An antibody Fv against a Bacteroidota nucleotidyltransferase domain protein

The surface covered by this antibody Fv was a patch of helix and adjoining loop on a polymerase beta nucleotidyltransferase domain-containing protein from Bacteroidota. It presented leucine, phenylalanine and proline side chains among glutamates and a lysine.

Target sequence: MISQIRDHSEEIKMICKDHFVSKLFLFGSAVNGVFKPESDLDFAVLFSEKLTPLEHGEAFFSLQNALEKLFGRKVDLISYRVVKNPIFKEELDKTKITLYAA

Starting binder: VH: EVQLVQSGAEVKKPGSSVKVSCKASGGTIRKYAVSWVRQAPGQGLEWMGGILPIKGLINYAQKFQGRVTITADESTSTAYMELSSLRSEDTAVYYCARVRFFAPLEKSWGQGTLVTVSS VL: NFMLTQPHSVSESPGKTVTISCTRSSGNIGDSFVYWYQQRPGSAPTTVIYRDDKRLSGVPDRFSGSIDSSSNSASLTISGLKTEDEADYYCQSWDQSVNDAVFGGGTKLTVL

A model of the two together, with the target as the first chain:
């Protein structure tokens, strides 16, 4: 699964630049679990700190849609900046792979 | 191509409220932020607040906190701004505005709505 | 809270170049995106520059935006001035400390 995502590295780069992404991470089953053809992709994102709260919200939904279109499957997107659950944060930090850094 | 079309001019008495509408024609407002900006006669632009309907996310300017209510109706692709406890200094042209995050539209401002507050 | 200061008016001849400044009073101009709006008399504003230096679709390439961190300012530059460029111009940025937009006072451009 990771190699298939890497095959889209140029598209991911352009999508991230167009959405003012600072960092994009892949995590979850695509990295360290059982990944099926119908499995969701799990991404975590940091946006530019220049975005207003409303711009951040717009970019979030636009990025999610763009990634779903690129990979042809459902994308679960989370904002890394607001992750507070310590169990979930530990899992995310253990499994995450950086796909894009500005 | 999305156009923002606003409701018509209004004349109001001090102490009343006004509700201005902003309809997106040729598109939707659900996934996009809509901001409200006003301009008093002969003066500059002043931000009032904005809404991102899909998340119900609303942000009000400090000056208008407590007097302004911004809402949206996705089914009609219409945003609303209501200003209460009107005073004469609220006489202004009220604009809705949107800059698309990644694909700016040719027109991202409504035509404006004159609200006159007089006794 | 910060202010954005613009000159009240600027004027220049057709064919020449004008630069309208937008100086941030405190904090760093680069902390938030800067937008530029044009407003002709009796008309609604239109967006000419978004996110510091990007032209909106349909805006001539003689319009450009820039950021200068050393003077803590943004600039709108209009080259090859035409009489149709005569308008009021506003810069706008975002105050992250209070989550509120800040507009400059506006600059009246006269093309003589």
């Amino acid at each position: 699964m990771i190699s298939q995502i890497r095959d889209h590295s140029e598209e991911i780069k352009m999508i991230c630049k167009d959405h003012f992404v600072s960092k994009l991470f892949l995590f979850g089953s695509a990295v360290n679990g059982v990944f099926k053809p119908e499995s969701d992709l799990d991404f975590a994102v940091l946006f530019s700190e220049k975005l207003t709260p409303l711009e951040h919200g717009e970019a979030f939904f636009s990025l999610q849609n763009a990634l779903e279109k690129l990979f042809g499957r459902k994308v679960d997107l989370i904002s890394y900046r607001v992750v507070k659950n310590p169990i979930f944060k530990e899992e995310l930090d253990k499994t995450k792979i950086t796909l894009y850094a500005a | 191509e999305v156009q923002l079309v606003q409701s018509g001019a209004e004349v109001k008495k001090p102490g009343s409220s006004v509700k201005v509408s902003c309809k997106a024609s040729g598109g939707t407002i659900r996934k996009y932020a809509v901001s409200w900006v006003r301009q008093a006669p002969g003066q500059g632009l002043e931000w009032m607040g904005g809404i991102l309907p899909i998340k119900g996310l609303i942000n009000y300017a400090q000056k208008f906190q407590g007097r302004v209510t911004i809402t949206a109706d996705e089914s009609t692709s219409t945003a609303y701004m209501e200003l209460s406890s009107l005073r004469s200094e609220d006489t202004a042209v009220y604009y809705c505005a949107r800059v698309r995050f990644f694909a700016p539209l040719e027109k991202s401002w409504g035509q404006g709505t004159l609200v006159t507050v007089s006794s | 809270n910060f202010m954005l200061t613009q000159p009240h008016s600027v004027s220049e001849s057709p064919g020449k170049t004008v630069t309208i400044s937008c100086t941030r009073s405190s904090g760093n101009i680069g902390d938030s995106f800067v937008y530029w709006y044009q407003q002709r008399p009796g008309s609604a504003p239109t967006t000419v520059i978004y996110r510091d230096d990007k032209r909106l679709s349909g805006v001539p390439d003689r319009f450009s935006g820039s950021i200068d961190s050393s003077s803590n300012s943004a600039s709108l530059t209009i080259s090859g001035l035409k009489t149709e460029d005569e308008a009021d111009y506003y810069c706008q940025s975002w105050d992250q400390s209070v989550n509120d937009a800040v507009f400059g006072g506006g600059t009246k451009l006269t093309v003589l």

All complexes were modelled and all outcomes predicted from them, with nothing measured. Residues are numbered sequentially along each chain, not by an antibody scheme. Binder residues are marked heavy or light.

At the outset, the heavy chain lay mainly along the target helix from Leu54 to Ser62, the light chain covered target Glu49 to Pro53, and both reached target Phe20.

The first design put asparagine in place of light Phe33, and the predicted consequence was weaker binding. The ring, in the first light-chain loop, had rested against target Phe20, Lys50 and Leu51. The small polar amide reached only Lys50, probably leaving nonpolar surface uncovered. Heavy Ala33 also exchanged its contact with target Leu54 for a backbone hydrogen bond to Glu58.

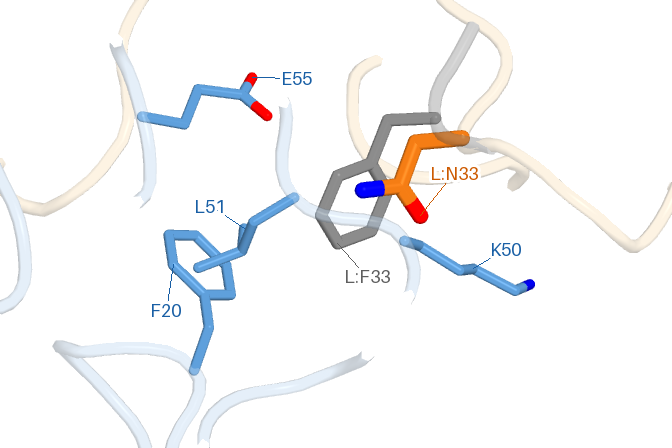
Asparagine (orange) in place of light Phe33 (gray), with target Phe20, Lys50, Leu51 and Glu55 in blue. Throughout, dashed lines are the polar contacts of just the one model drawn; the text counts only contacts that most of the models share.

Against the starting design, histidine in place of heavy Phe101 was predicted to leave binding about unchanged. This residue of the third heavy-chain loop gave up nonpolar contact with target Phe20, Leu51 and Glu58, but kept its backbone hydrogen bond to Glu58. The imidazole lay against target Glu55 and hydrogen-bonded to it, which may have compensated. The mutation was not kept.

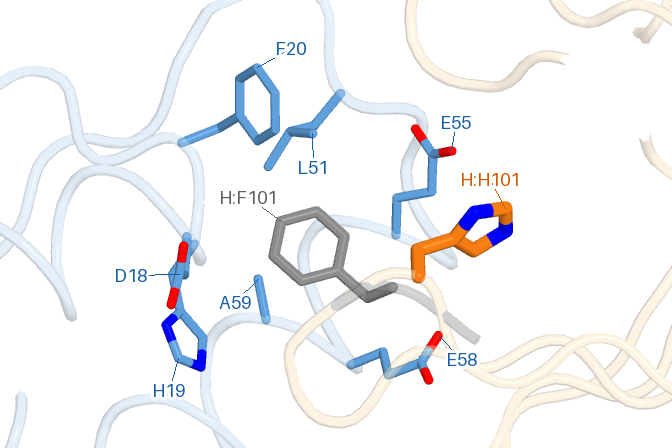
Histidine in place of heavy Phe101, with target Phe20, Leu51, Glu55 and Glu58.

The binder was next altered by histidine in place of heavy Leu57 and lysine in place of light Ser32. Its modelled grip stayed much as it was. Heavy position 57 remained peripheral, while the lysine met target Lys50 and hydrogen-bonded to the backbone of Glu49 and Leu51. In a possible offset, light Gln96 lost its bond to target Glu49 and light Asn99 left target Pro53. Neither mutation was retained.

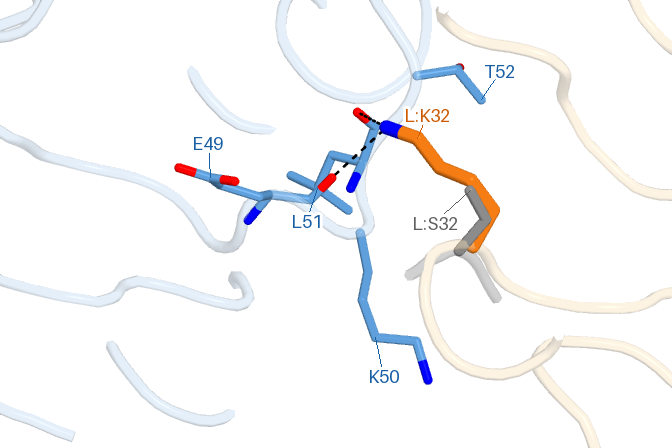
Lysine in place of light Ser32, with target Glu49, Lys50 and Leu51.

The predicted effect of methionine in place of heavy Leu52 and phenylalanine in place of light Trp94 was a reduction in binding from the start. Methionine still lay over target Gly57 and Glu58, and phenylalanine over target Thr52 and Pro53. These unchanged partners did not explain the loss, and the design did not separate the two mutations.

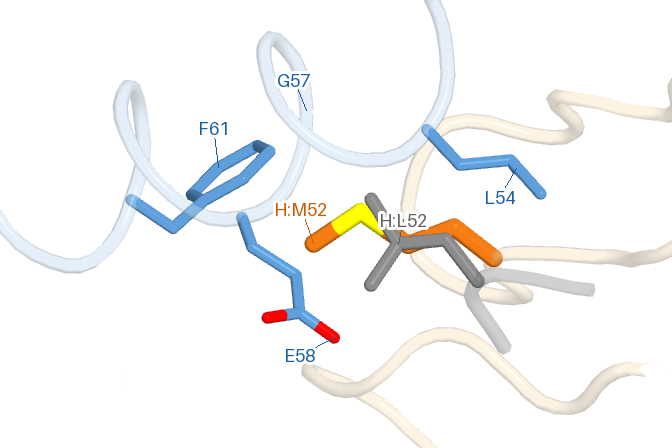
Methionine in place of heavy Leu52, with target Leu54, Gly57, Glu58 and Phe61.

With only tyrosine in place of light Trp94, the modelled binder appeared to underperform the starting design. From the third light-chain loop, tyrosine met target Thr52 and Pro53 as tryptophan had. Proline stacks well on aromatic faces, and the broad indole may have covered it more fully than a single ring could.

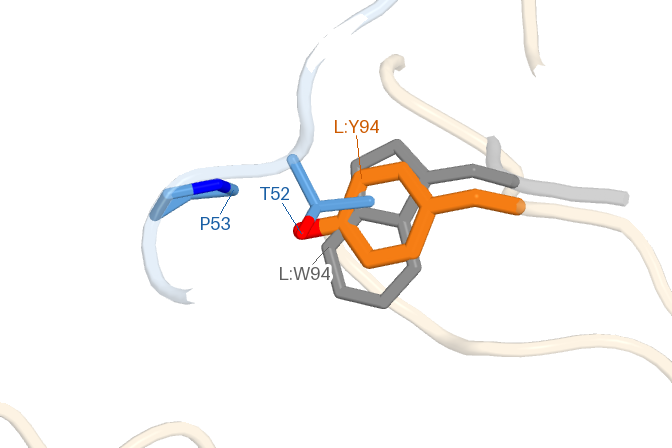
Tyrosine in place of light Trp94, with target Thr52 and Pro53.

With arginine in place of light Ser32 and leucine in place of light Trp94, predicted binding fell steeply. The serine had only grazed target Lys50, whereas the tryptophan had covered target Thr52 and Pro53. The new complex could not be modelled reliably, so its contacts were unknown. Loss of the indole was a plausible cause, although the arginine may have contributed.

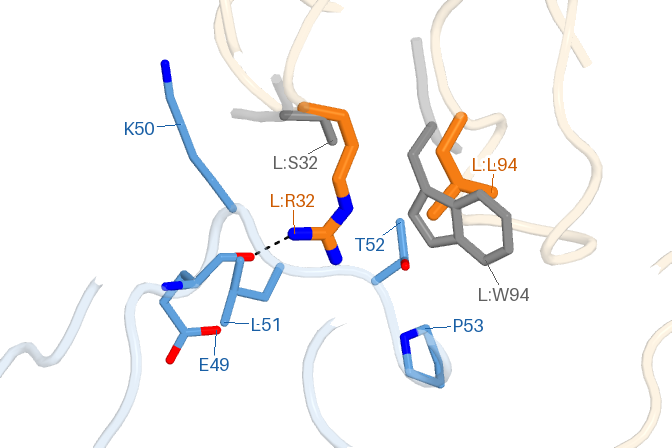
Arginine in place of light Ser32 and leucine in place of light Trp94, with target Glu49 through Pro53.

Serine in place of heavy Phe102 had little consequence, roughly preserving predicted binding. The ring had leaned on target His19 and Ser62, while serine only brushed Ser62, and heavy Ala33 gained a backbone hydrogen bond to target Glu58. Either the ring contributed little or the new bond made up for it. The starting design remained the best so far.

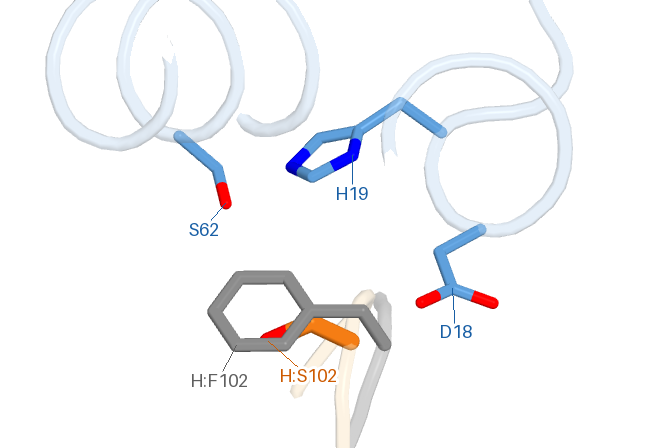
Serine in place of heavy Phe102, with target Asp18, His19 and Ser62.

Against that design, glutamine in place of light Phe33 was predicted to make a far poorer binder. No trustworthy arrangement of the complex emerged to show what became of the contacts with target Phe20, Lys50 and Leu51. Since asparagine had also fared badly, this site seemed to need a nonpolar ring, which a longer amide could not replace.

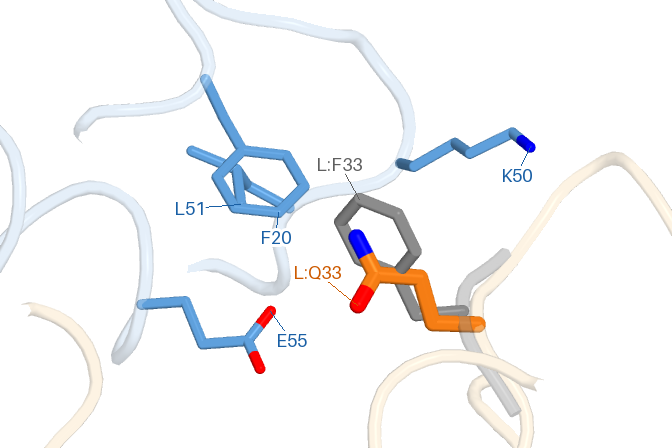
Glutamine in place of light Phe33, with target Phe20, Lys50 and Leu51.

The binder was then given tyrosine in place of heavy Val99, and its computed grip tightened. Valine had skimmed target Glu58, and tyrosine only skimmed Glu55. Elsewhere, light Gln96 gained a hydrogen bond to the backbone of target Lys50, and light Phe33 lost touch with target Leu51. These shifts did not clearly explain the gain, which may have come from how the third heavy-chain loop settled. This became the best design so far.

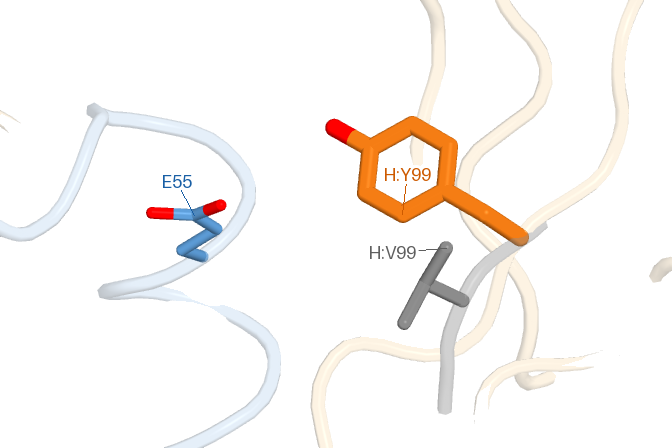
Tyrosine in place of heavy Val99, with target Glu55.

Judged against the new best, the effect of threonine in place of light Trp94 and tryptophan in place of light Gln96 was a large reduction in predicted binding. Threonine held target Thr52 but not Pro53. The new tryptophan spread over target Lys50, Leu51 and Thr52, without glutamine's hydrogen bonds to the backbone of Glu49 and Lys50. An indole nearby apparently could not replace what the pair had supplied.

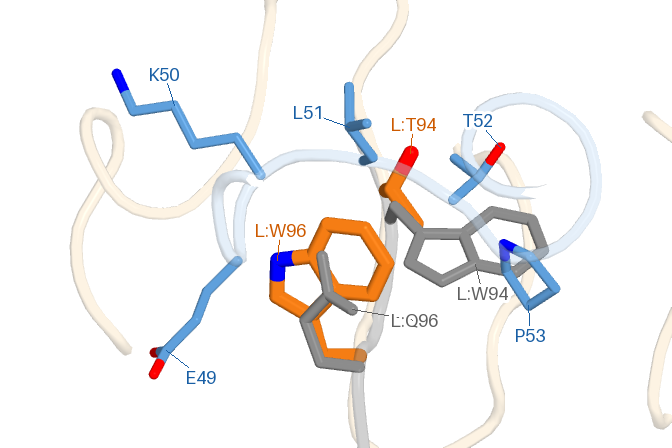
Threonine in place of light Trp94 and tryptophan in place of light Gln96, with target Glu49 through Pro53.

With isoleucine in place of heavy Ala33 and valine in place of heavy Ile54, the binder was predicted to outbind the best design so far. Alanine, in the first heavy-chain loop, had scarcely reached target Leu54, whereas isoleucine sat against both Leu54 and Glu55. Valine kept the contact with target Phe61. Heavy Lys55 left target Gly57, and hydrogen bonds were lost from light Tyr35 to target Glu55 and from light Gln96 to target Lys50. Filling the space beside Leu54 may have outweighed these losses, though neither mutation was tested alone. Both were carried forward.

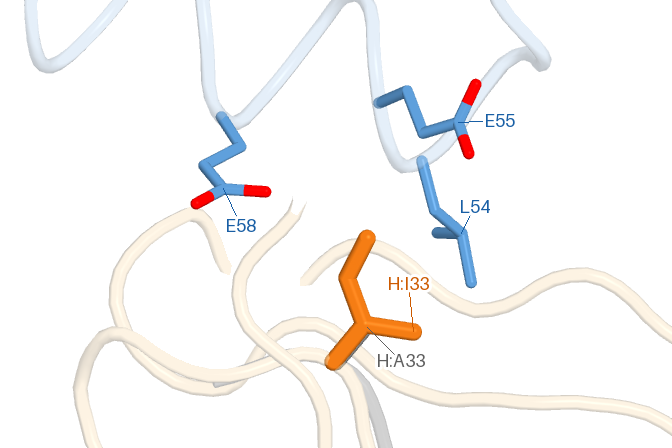
Isoleucine in place of heavy Ala33, with target Leu54, Glu55 and Glu58.

With methionine in place of heavy Gly50 and arginine in place of heavy Phe102, computed binding fell. The methionine, with heavy Leu52 and Leu57, closed on target Leu54 as heavy Asn59 withdrew from it. The phenylalanine had by now lain against target His19, Phe20, Glu58 and Ala59. Arginine hydrogen-bonded to His19 and Ser62 but gave up the rest. Crowding at Leu54 or lost nonpolar contact could each have been responsible.

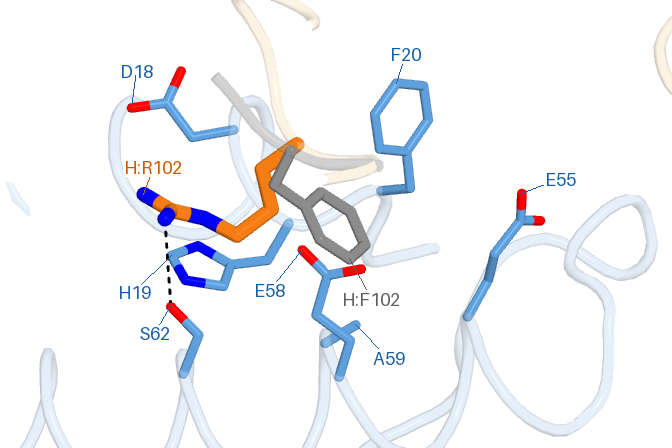
Arginine in place of heavy Phe102, with target His19, Phe20, Glu58, Ala59 and Ser62.

The predicted consequence of serine in place of heavy Tyr99 was essentially preserved binding. In the best design so far, the tyrosine hydrogen-bonded to target Glu55. Serine made no lasting contact, but light Tyr35 recovered its own bond to that glutamate, suggesting that one donor could stand in for another. Heavy Tyr99 was kept.

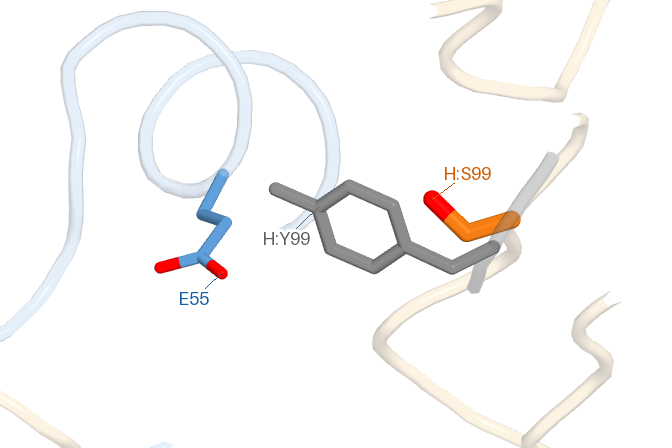
Serine in place of heavy Tyr99, with target Glu55.

Against the best design so far, lysines in place of heavy Leu52 and heavy Phe101 were predicted to give a much poorer binder. The first kept target Glu58 but lost Gly57. The second kept target Phe20 and Glu55 but lost Leu51 and the backbone hydrogen bond to Glu58. Heavy Lys31 and Val54 also came away from target Phe61. Neither new lysine formed a salt bridge, so the cost of shielding their charges from water probably went unrepaid.

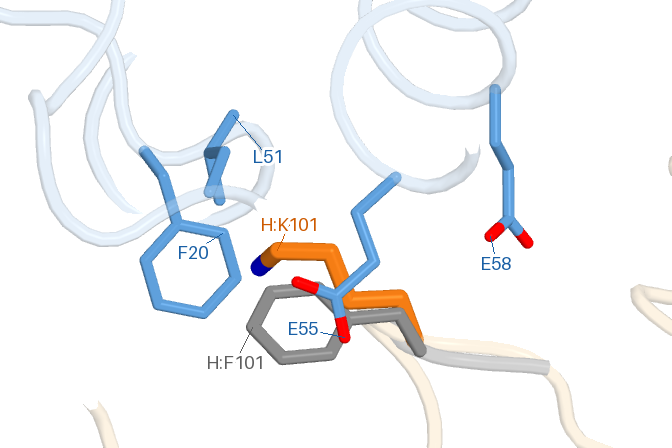
Lysine in place of heavy Phe101, with target Phe20, Leu51, Glu55 and Glu58.

Another design altered the binder with leucine in place of heavy Ile51 and glutamine in place of heavy Phe102. Its expected grip held about steady. Heavy position 51 stayed at the fringe of target Leu54. Glutamine met target His19 and Ser62, hydrogen-bonding to His19 and, through the backbone, to Glu58. These bonds perhaps balanced the lost contact with target Phe20 and Ala59. Neither mutation was adopted.

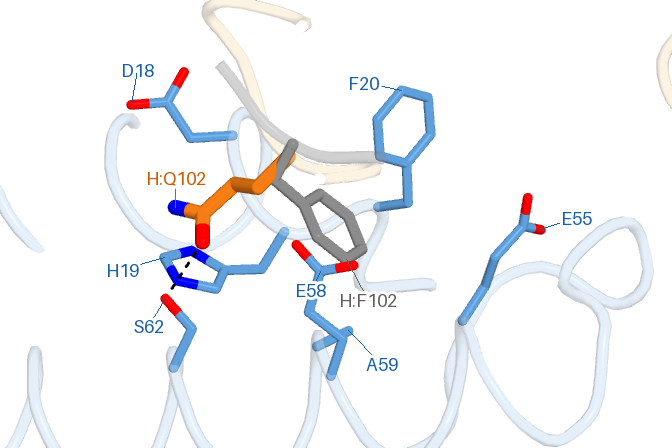
Glutamine in place of heavy Phe102, with target His19, Phe20, Glu58, Ala59 and Ser62.

The effect of leucine in place of heavy Phe102 was a predicted improvement on the best design so far. Leucine kept the ring's contacts with target His19, Phe20, Glu58 and Ala59 and added a backbone hydrogen bond to Glu58. Glutamine had made that bond without a net gain, so the advantage probably lay in combining it with nonpolar contact. The leucine was carried forward.

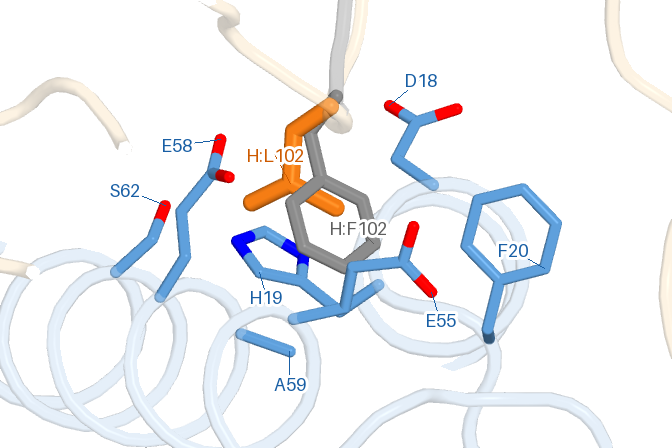
Leucine in place of heavy Phe102, with target His19, Phe20, Glu58 and Ala59.

With lysine in place of heavy Ile58, the modelled binder appeared to match the best design so far. Either residue, in the second heavy-chain loop, made only glancing contact with target Leu54, so the charge could presumably stay in water. The mutation was not kept.

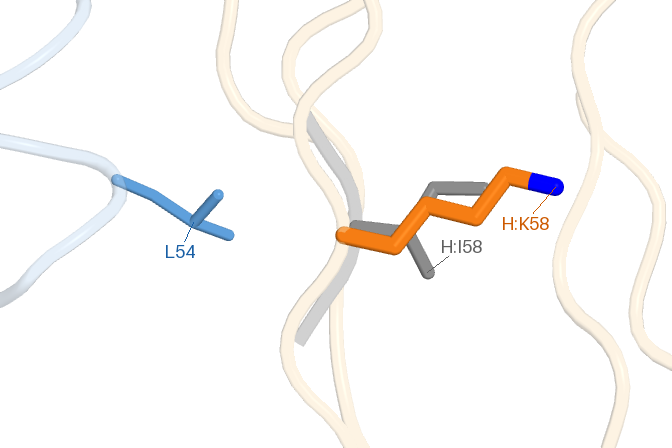
Lysine in place of heavy Ile58, with target Leu54.

The best design overall carried heavy Ile33, Val54, Tyr99 and Leu102, with the light chain unchanged. It was predicted to bind far better than the start, and its interface was modelled with confidence.

Final binder: VH: EVQLVQSGAEVKKPGSSVKVSCKASGGTIRKYIVSWVRQAPGQGLEWMGGILPVKGLINYAQKFQGRVTITADESTSTAYMELSSLRSEDTAVYYCARYRFLAPLEKSWGQGTLVTVSS VL: NFMLTQPHSVSESPGKTVTISCTRSSGNIGDSFVYWYQQRPGSAPTTVIYRDDKRLSGVPDRFSGSIDSSSNSASLTISGLKTEDEADYYCQSWDQSVNDAVFGGGTKLTVL

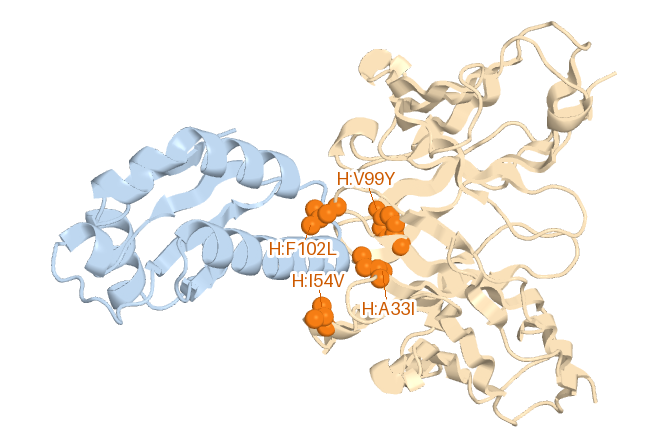
The whole final complex, with the target pale blue, the binder pale orange and the side chains that differ from the start as orange spheres.

On the light chain, the predictions favored aromatic anchors: light Phe33 against target Phe20 and Lys50, and light Trp94 over target Thr52 and Pro53, with light Gln96 bonded to the target backbone nearby. On the heavy chain, they favored nonpolar side chains fitted to the helix. These were heavy Ile33 at target Leu54 and Glu55 together with heavy Val54 at target Phe61, heavy Leu52 over target Gly57 and Glu58, and heavy Leu102 among target His19, Phe20 and Ala59. Heavy position 101 accepted phenylalanine or histidine, both keeping the backbone bond to target Glu58. At heavy position 99, tyrosine bettered valine, although serine later served about as well.

The predictions disfavored amides at light position 33 and smaller substitutes for light Trp94. They also went against paired lysines at heavy positions 52 and 101, despite the nearby target glutamates, and against heavy Met50 combined with Arg102. Trading nonpolar contact for side-chain hydrogen bonds at heavy positions 101 and 102 at best broke even.